A minibinder against the UPF0102 protein rosag_40260

A tryptophan on a helix lined with arginines marks this site on rosag_40260, a UPF0102 protein from Gemmatimonadota. Beside the helix runs an exposed strand. Every structure and binding effect here is computed, not measured.

Target: MSTAPRPSAARREPGREPGRKSDRRQAVGVLGERVAARWLERGGWEILARRFRSGHRDLDLVARLGTLVAFVEVKARRGLAFGDPIEAVRWRKQRELVRSANVWIDRHGRAGDAYRFDVVGVVLPPAQAGAGEGPAVRVRHVADAFQVPSRA

Starting binder, 92 residues: MVKLRLKYEKDESGAKTLTIINLNGVPMTDEELFNLFDLVLAAKQKDDAEKSTGKDIDVSVLRAAIANGDDEEIFEKAKEKLRKQILEEIKK

In silico complex, binder last:
């Protein structure tokens, strides 16, 4: 019985873009999203979607707690500092996120659910070997980081 | 041996922060970091703002389980052992 190569084997990505900075940001983002998702799960949330593709800006995480659905933006970085990656979500990004959330709601929403936007900041250690005291992981969860218009 | 300090905080706006500090800089892979983080959360009976000075938490069992790959039951046993160790340190 022969086994045809799977599409995932073709995903080895030999044509990966040559941007070294974008590769590191991608790797940090993936781990950061894992950390944020697990934070939410241990907090009682059910993860409904990861990297939801709406045709607009992707939603990092969509999570449910009872009748509350949160669209969660994950901000991750590596560093020795304990400072949070807490940049406010800019108004243009807010607009794009609302458009993406509306697509999610149109496809998956339930009557009676409430919607909210949250931010989870994640600090990870530098990629290099240890150099004394520093963060292993730091997570900051800001609920209701900006409002979804209630009449929409 | 990795020495850790745990700190859980909630500020006046309600934002919640967990900080896990690697006190002695022992390198950890991303998978080890994630599993450590998950174990700290699982041991969470406390949303307290405080955590004690670092005590040695032995993550070598978790590293061995990851390195040996595909034995889910060994991995789960290692996680449970470490979770209990973290709980004991937190409850002091």
């Amino acid at each position: 019985m022969s086994t045809a190569p799977r599409p995932s084997a073709a995903r080895r990505e030999p044509g990966r873009e040559p941007g070294r900075k974008s590769d590191r940001r991608q790797a940090v983002g993936v781990l950061g999203e894992r950390v944020a998702a697990r934070w939410l799960e241990r907090g009682g949330w059910e993860i409904l979607a990861r990297r939801f593709r709406s045709g607009h800006r992707d939603l990092d995480l969509v999570a449910r707690l009872g009748t509350l659905v949160a669209f969660v933006e994950v901000k991750a970085r590596r560093g020795l500092a304990f400072g949070d990656p807490i940049e406010a979500v800019r108004w243009r990004k807010q607009r794009e996120l609302v458009r993406s959330a509306n697509v999610w709601i149109d496809r998956h929403g339930r009557a009676g659910d409430a919607y909210r936007f949250d931010v989870v900041g994640v600090v990870l250690p530098p990629a290099q070997a240890g150099a004394g005291e520093g963060p292993a992981v730091r997570v900051r969860h800001v609920a209701d980081a900006f409002q979804v218009p209630s009449r929409a | 041996m990795v020495k850790l300090r745990l700190k859980y905080e909630k500020d006046e706006s309600g934002a919640k922060t967990l900080t896990i500090i690697n006190l002695n800089g022992v390198p950890m892979t991303d998978e080890e970091l994630f599993n450590l983080f998950d174990l700290v959360l699982a041991a969470k009976q406390k949303d307290d703002a405080e955590k004690s000075t670092g005590k040695d938490i032995d993550v070598s069992v978790l590293r061995a389980a990851i390195a040996n790959g595909d034995d889910e039951e060994i991995f789960e046993k290692a996680k449970e052992k470490l979770r209990k160790q973290i709980l004991e340190e937190i409850k002091k």

The binder pairs its second strand with target residues 134 to 141 and lays its first helix against the target's V35, R38 and W39. Each mutant is compared with the template, the best design so far. Edited positions are always the binder's, and the residues they touch are the target's.

We begin with I to R at position 20 and N to M at 24. I20 rests on A136 and makes backbone hydrogen bonds to A136 and V137, while N24 grazes G132. Due to these edits, the predicted interaction is badly undermined. M24 reaches E133 and G134, but R20 lands beside the target's R138, and the pose shifts. Charge repulsion and lost strand pairing probably contribute.

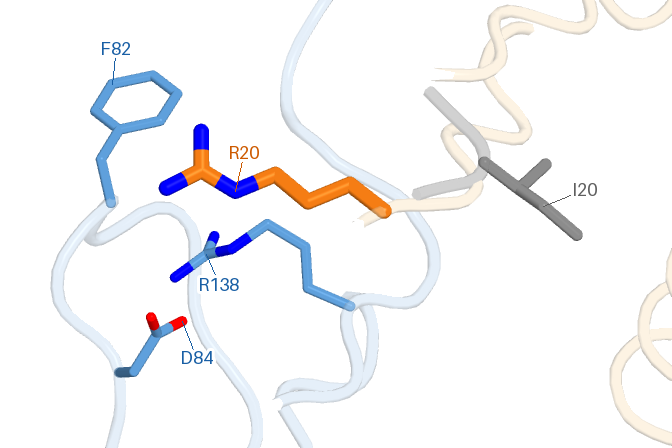
I to R at 20 near F82, D84 and R138, with the old side chain gray, the new orange and the target blue. Throughout, dashed lines are the polar contacts of just the one model drawn; some don't hold up in repeat predictions, and the text doesn't count them.

Next come I to A at position 20, L to Y at 23 and D to E at 38. Alongside I20's strand pairing, L23 touches E133 and D38 forms salt bridges with R38 and R42. With these edits, the binder is predicted to bind far less tightly. Y23 meets P125 and A136, and E38 loses R42. The backbone bonds of position 20 pass to the binder's I21, suggesting a strand out of register.

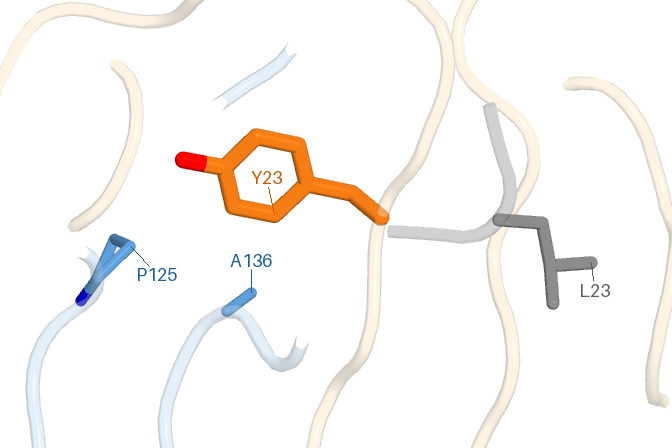
L to Y at 23, with target P125 and A136.

Another mutant combines I to D at position 20, on A136, with I to L at 21, which lies against F82 and E133. I'd call this pair a predicted loser for binding. D20 hardly reaches the target, L21 takes over the bond to V137, and the pose moves. Aspartate is a poor strand former, which may contribute.

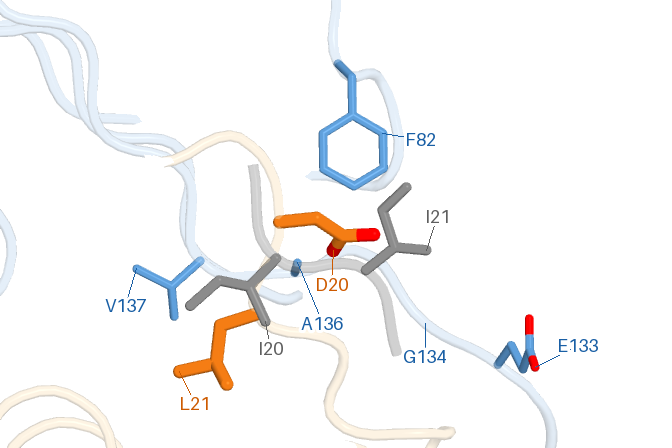
I to D at 20 and I to L at 21, with target F82, E133, A136 and V137.

D to Q at position 11 comes with D to E at 38. D11 pairs with R140, and D38 with R38 and R42. With these included, the binder should track the template closely, so the template stays. Q11 only brushes R140, and E38 keeps just R38. The bridges to R140 and R42 thus look dispensable.

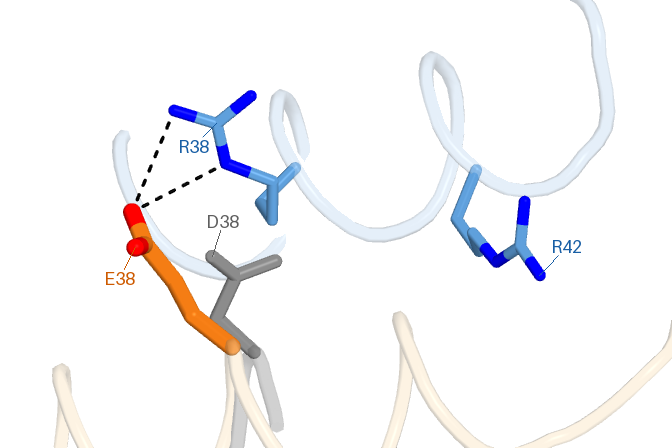
D to E at 38, with target R38 and R42.

Now take A to E at position 15, L to V at 18 and I to V at 20, which touch V142, W39 and A136 respectively. This mutant is a worse predicted binder than the template. E15 adds a hydrogen bond to the A143 backbone, and both valines keep their strand pairing. But V20 no longer rests on A136, and the binder's T19 loses F82 and its bond to R138, so the packing may have loosened.

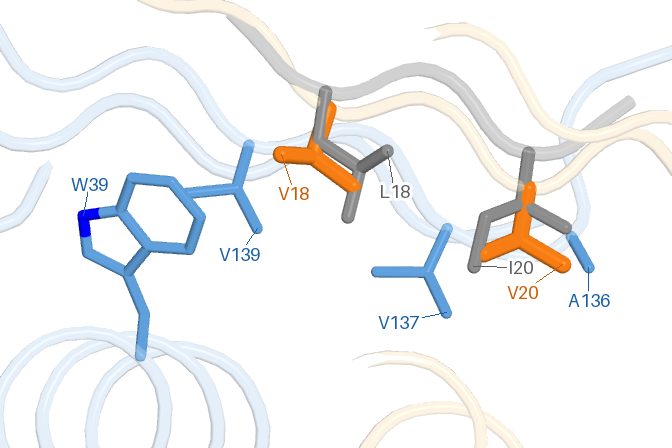
L to V at 18 and I to V at 20, with target W39, A136, V137 and V139.

Then come L to A at position 33 and D to S at 71. L33 sits against P125, A136 and V137, whereas D71 has no lasting contact. Computed affinity rises, and this mutant becomes the template. A33 touches only P125, and S71 stays clear. A smaller side chain might let the helix settle, but neither edit is tested alone.

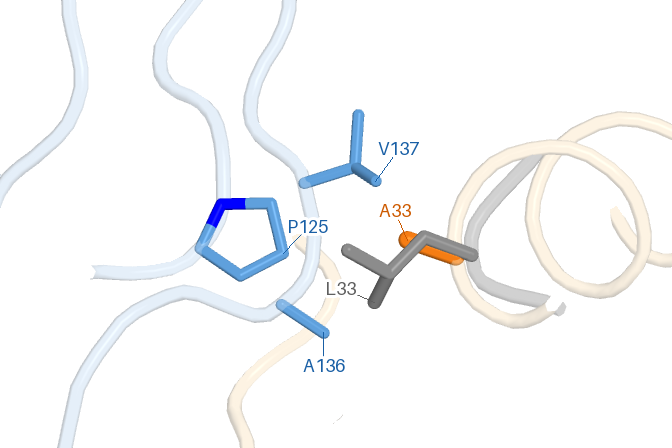
L to A at 33, with target P125, A136 and V137.

A to Y at position 49, D to T at 56 and R to S at 63 all replace residues without steady target contact. Due to these edits, the modelled interaction is reinforced, and all three join the template. The new residues also stay off the target, so contacts don't explain the gain.

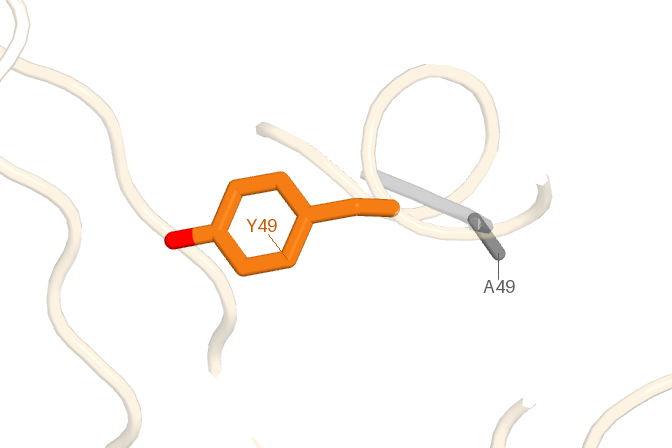
A to Y at 49, with no target residue near enough to draw.

Next are A to N at position 15, against V142, and A to V at 33, against P125. With them, the binder is predicted to bind about as tightly, and the template stands. Both contacts survive, and N15 adds a bond to the A143 backbone. These positions seem to have some room to spare.

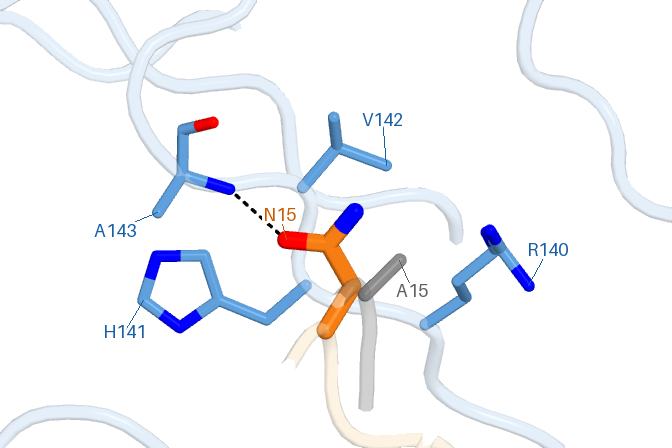
A to N at 15, with target R140, H141, V142 and A143.

I to E at position 20 is paired with F to T at 34. I20 sits in the paired strand, and F34 lies across the target's R34, V35 and R38. I'd call this a heavy loser for predicted binding. No reliable pose emerges, so there are no contacts to read. Replacing two hydrophobic side chains with polar ones is a plausible cause.

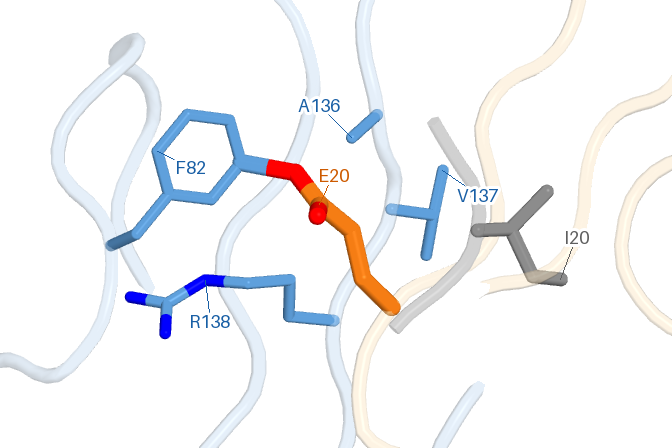
I to E at 20, with target F82, A136, V137 and R138.

Consider L to V at position 18, I to M at 21 and L to A at 36. L18 touches W39, I21 touches F82 and E133, and L36 skims A136. With these included, the binder is expected to fall far short of the template. V18 keeps its contacts, M21 moves to G134 and P135, and A36 loses touch. The binder's K79 also approaches R38, so repulsion may add to the lost packing.

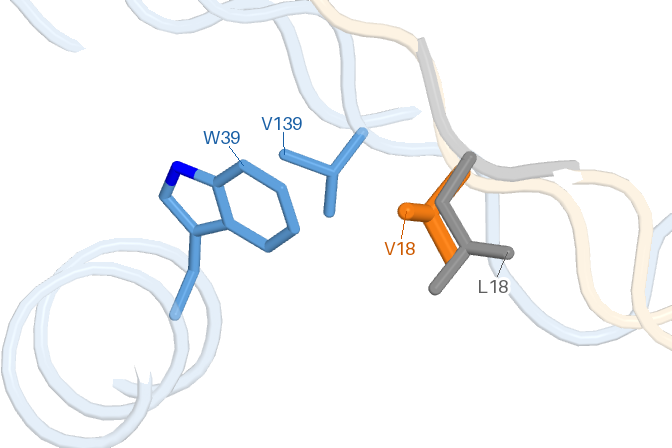
L to V at 18, with target W39 and V139.

Another mutant has P to V at position 27, which grazes A129, and F to W at 34, on R34, V35 and R38. It is a much worse predicted binder than the template. V27 meets Q128 and A129, and W34 adds L31, but the binder's E31 loses its bridge to R34. The larger ring may crowd its neighbours.

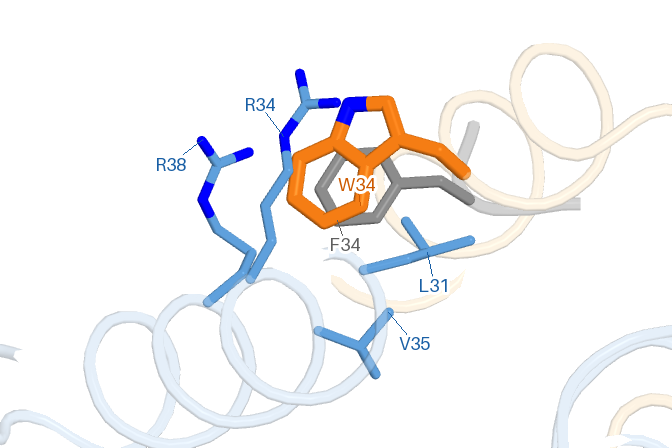
F to W at 34, with target L31, R34, V35 and R38.

Now take D to P at position 30 and D to Y at 38. D30 touches L31 and pairs with R78, while D38 pairs with R38 and R42. Computed affinity drops sharply. P30 makes only glancing contacts, and Y38 merely leans on R38. Losing both acids probably hurts on so basic a surface, and proline may disturb the helix.

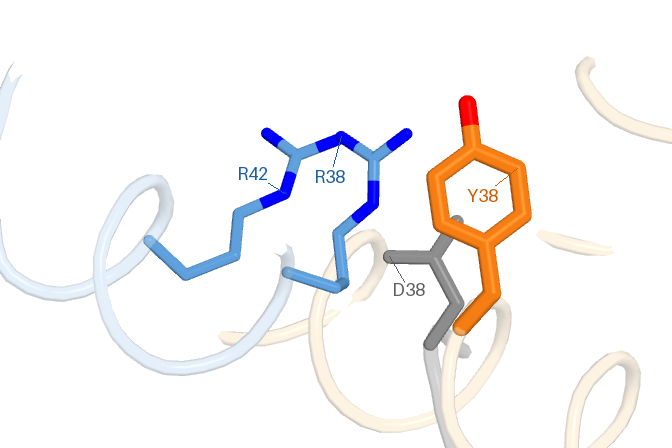
D to Y at 38, with target R38 and R42.

D to L at position 30, the partner of R78, comes with L to N at 41, which covers R38, W39 and R42. Due to these edits, the predicted interaction is severely undermined. L30 touches L31, R78 and L124 but cannot form a salt bridge, and N41 retains only R42. Either the lost charge or the lost cover over W39 could be responsible.

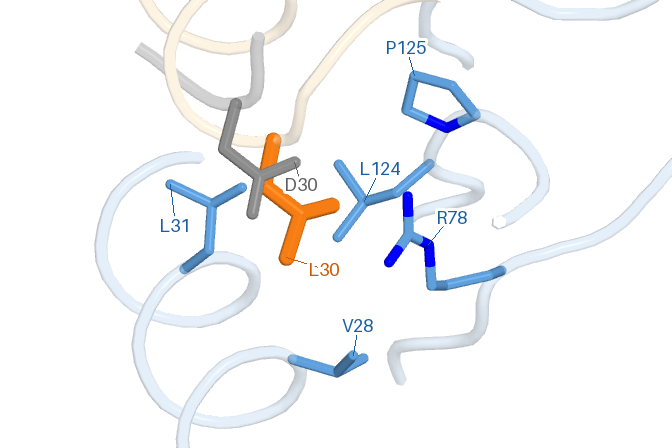
D to L at 30, with target L31, R78 and L124.

Then come K to Q at position 16, I to L at 21 and M to Y at 28. K16 touches W39 and pairs with the H141 backbone, I21 meets F82 and E133, and M28 skims A136. With these edits, the binder is predicted to bind less tightly. Q16 preserves its contacts, but L21 moves to G134. Y28 settles on A136 as the binder's I20 comes off it, perhaps displaced.

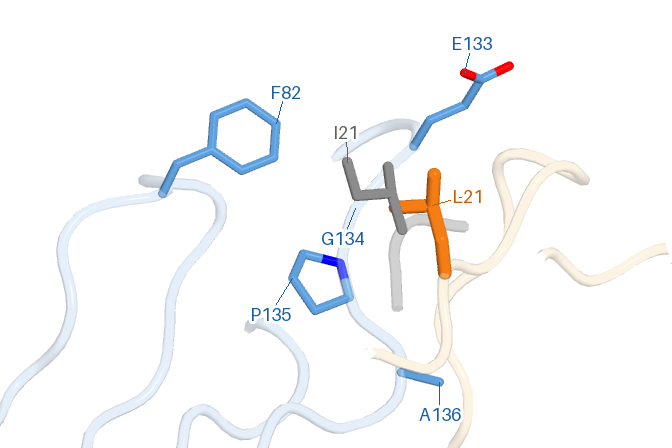
I to L at 21, with target F82, E133 and G134.

Next are A to P at position 15, K to H at 16 and M to W at 28, beside V142, W39 and A136 respectively. I'd call this set a predicted loser for binding. P15 adds R140, H16 keeps its contacts, and W28 rests on A136. The binder's D11 loses R140, but that was tolerated earlier, so the contacts leave the cause unclear.

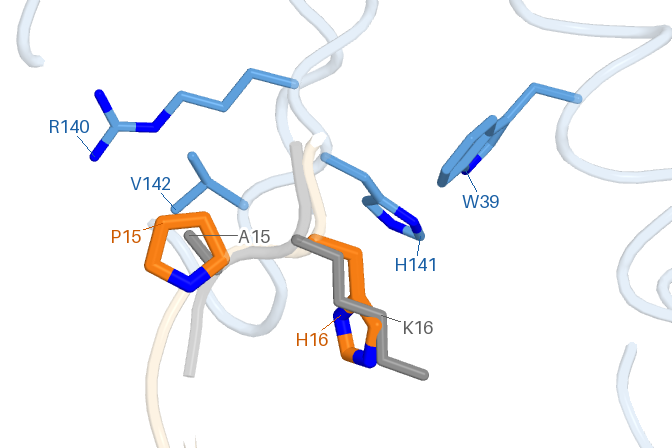
K to H at 16 and A to P at 15, with target W39, R140, H141 and V142.

D to S at position 11, the partner of R140, accompanies I to K at 21, on F82 and E133. With these included, the binder is expected to underperform the template. S11 loses contact, and K21 bridges to E133 but leaves F82. Since glutamine was tolerated at 11, I suspect the lost packing on F82.

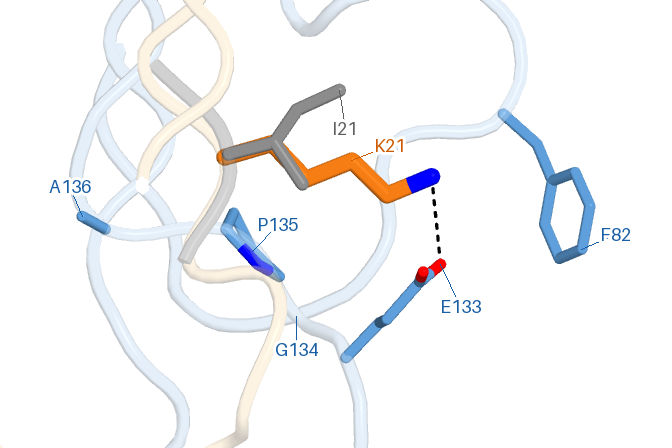
I to K at 21, with target F82, E133 and G134.

The best design carries L to A at 33, A to Y at 49, D to T at 56, R to S at 63 and D to S at 71. Its predicted binding is far better than the starting binder's, and its modelled interface is confident.

Final binder: MVKLRLKYEKDESGAKTLTIINLNGVPMTDEEAFNLFDLVLAAKQKDDYEKSTGKTIDVSVLSAAIANGDSEEIFEKAKEKLRKQILEEIKK

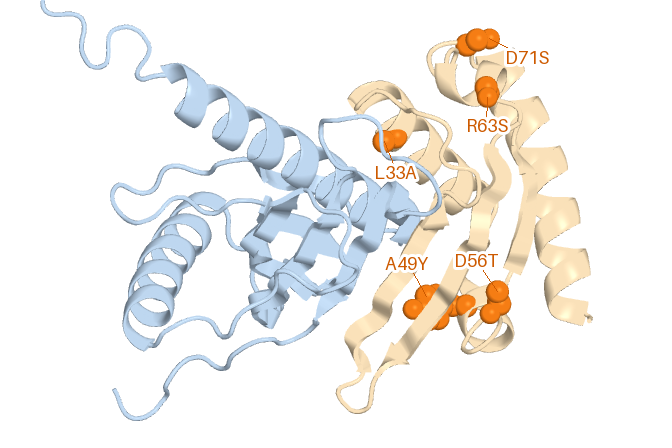
The final complex, with the target pale blue, the binder pale orange and changed side chains as orange spheres.

The predictions favor a binder strand held in register, with L18 against the target's W39, I20 on A136 and I21 on F82. On the binder's helix, they favor F34, F37 and L41 over the target's V35, R38 and W39, a small residue at 33, and acids at 30 and 38 facing R78 and R38. Binder positions 11 and 15 look more forgiving. Edits always came in groups, so these preferences are inferences. On that evidence, avoid charged or smaller residues at 20, replacing the isoleucine at 21, resizing the ring at 34, a polar residue at 41, and removing the helix's acids from this arginine-rich surface.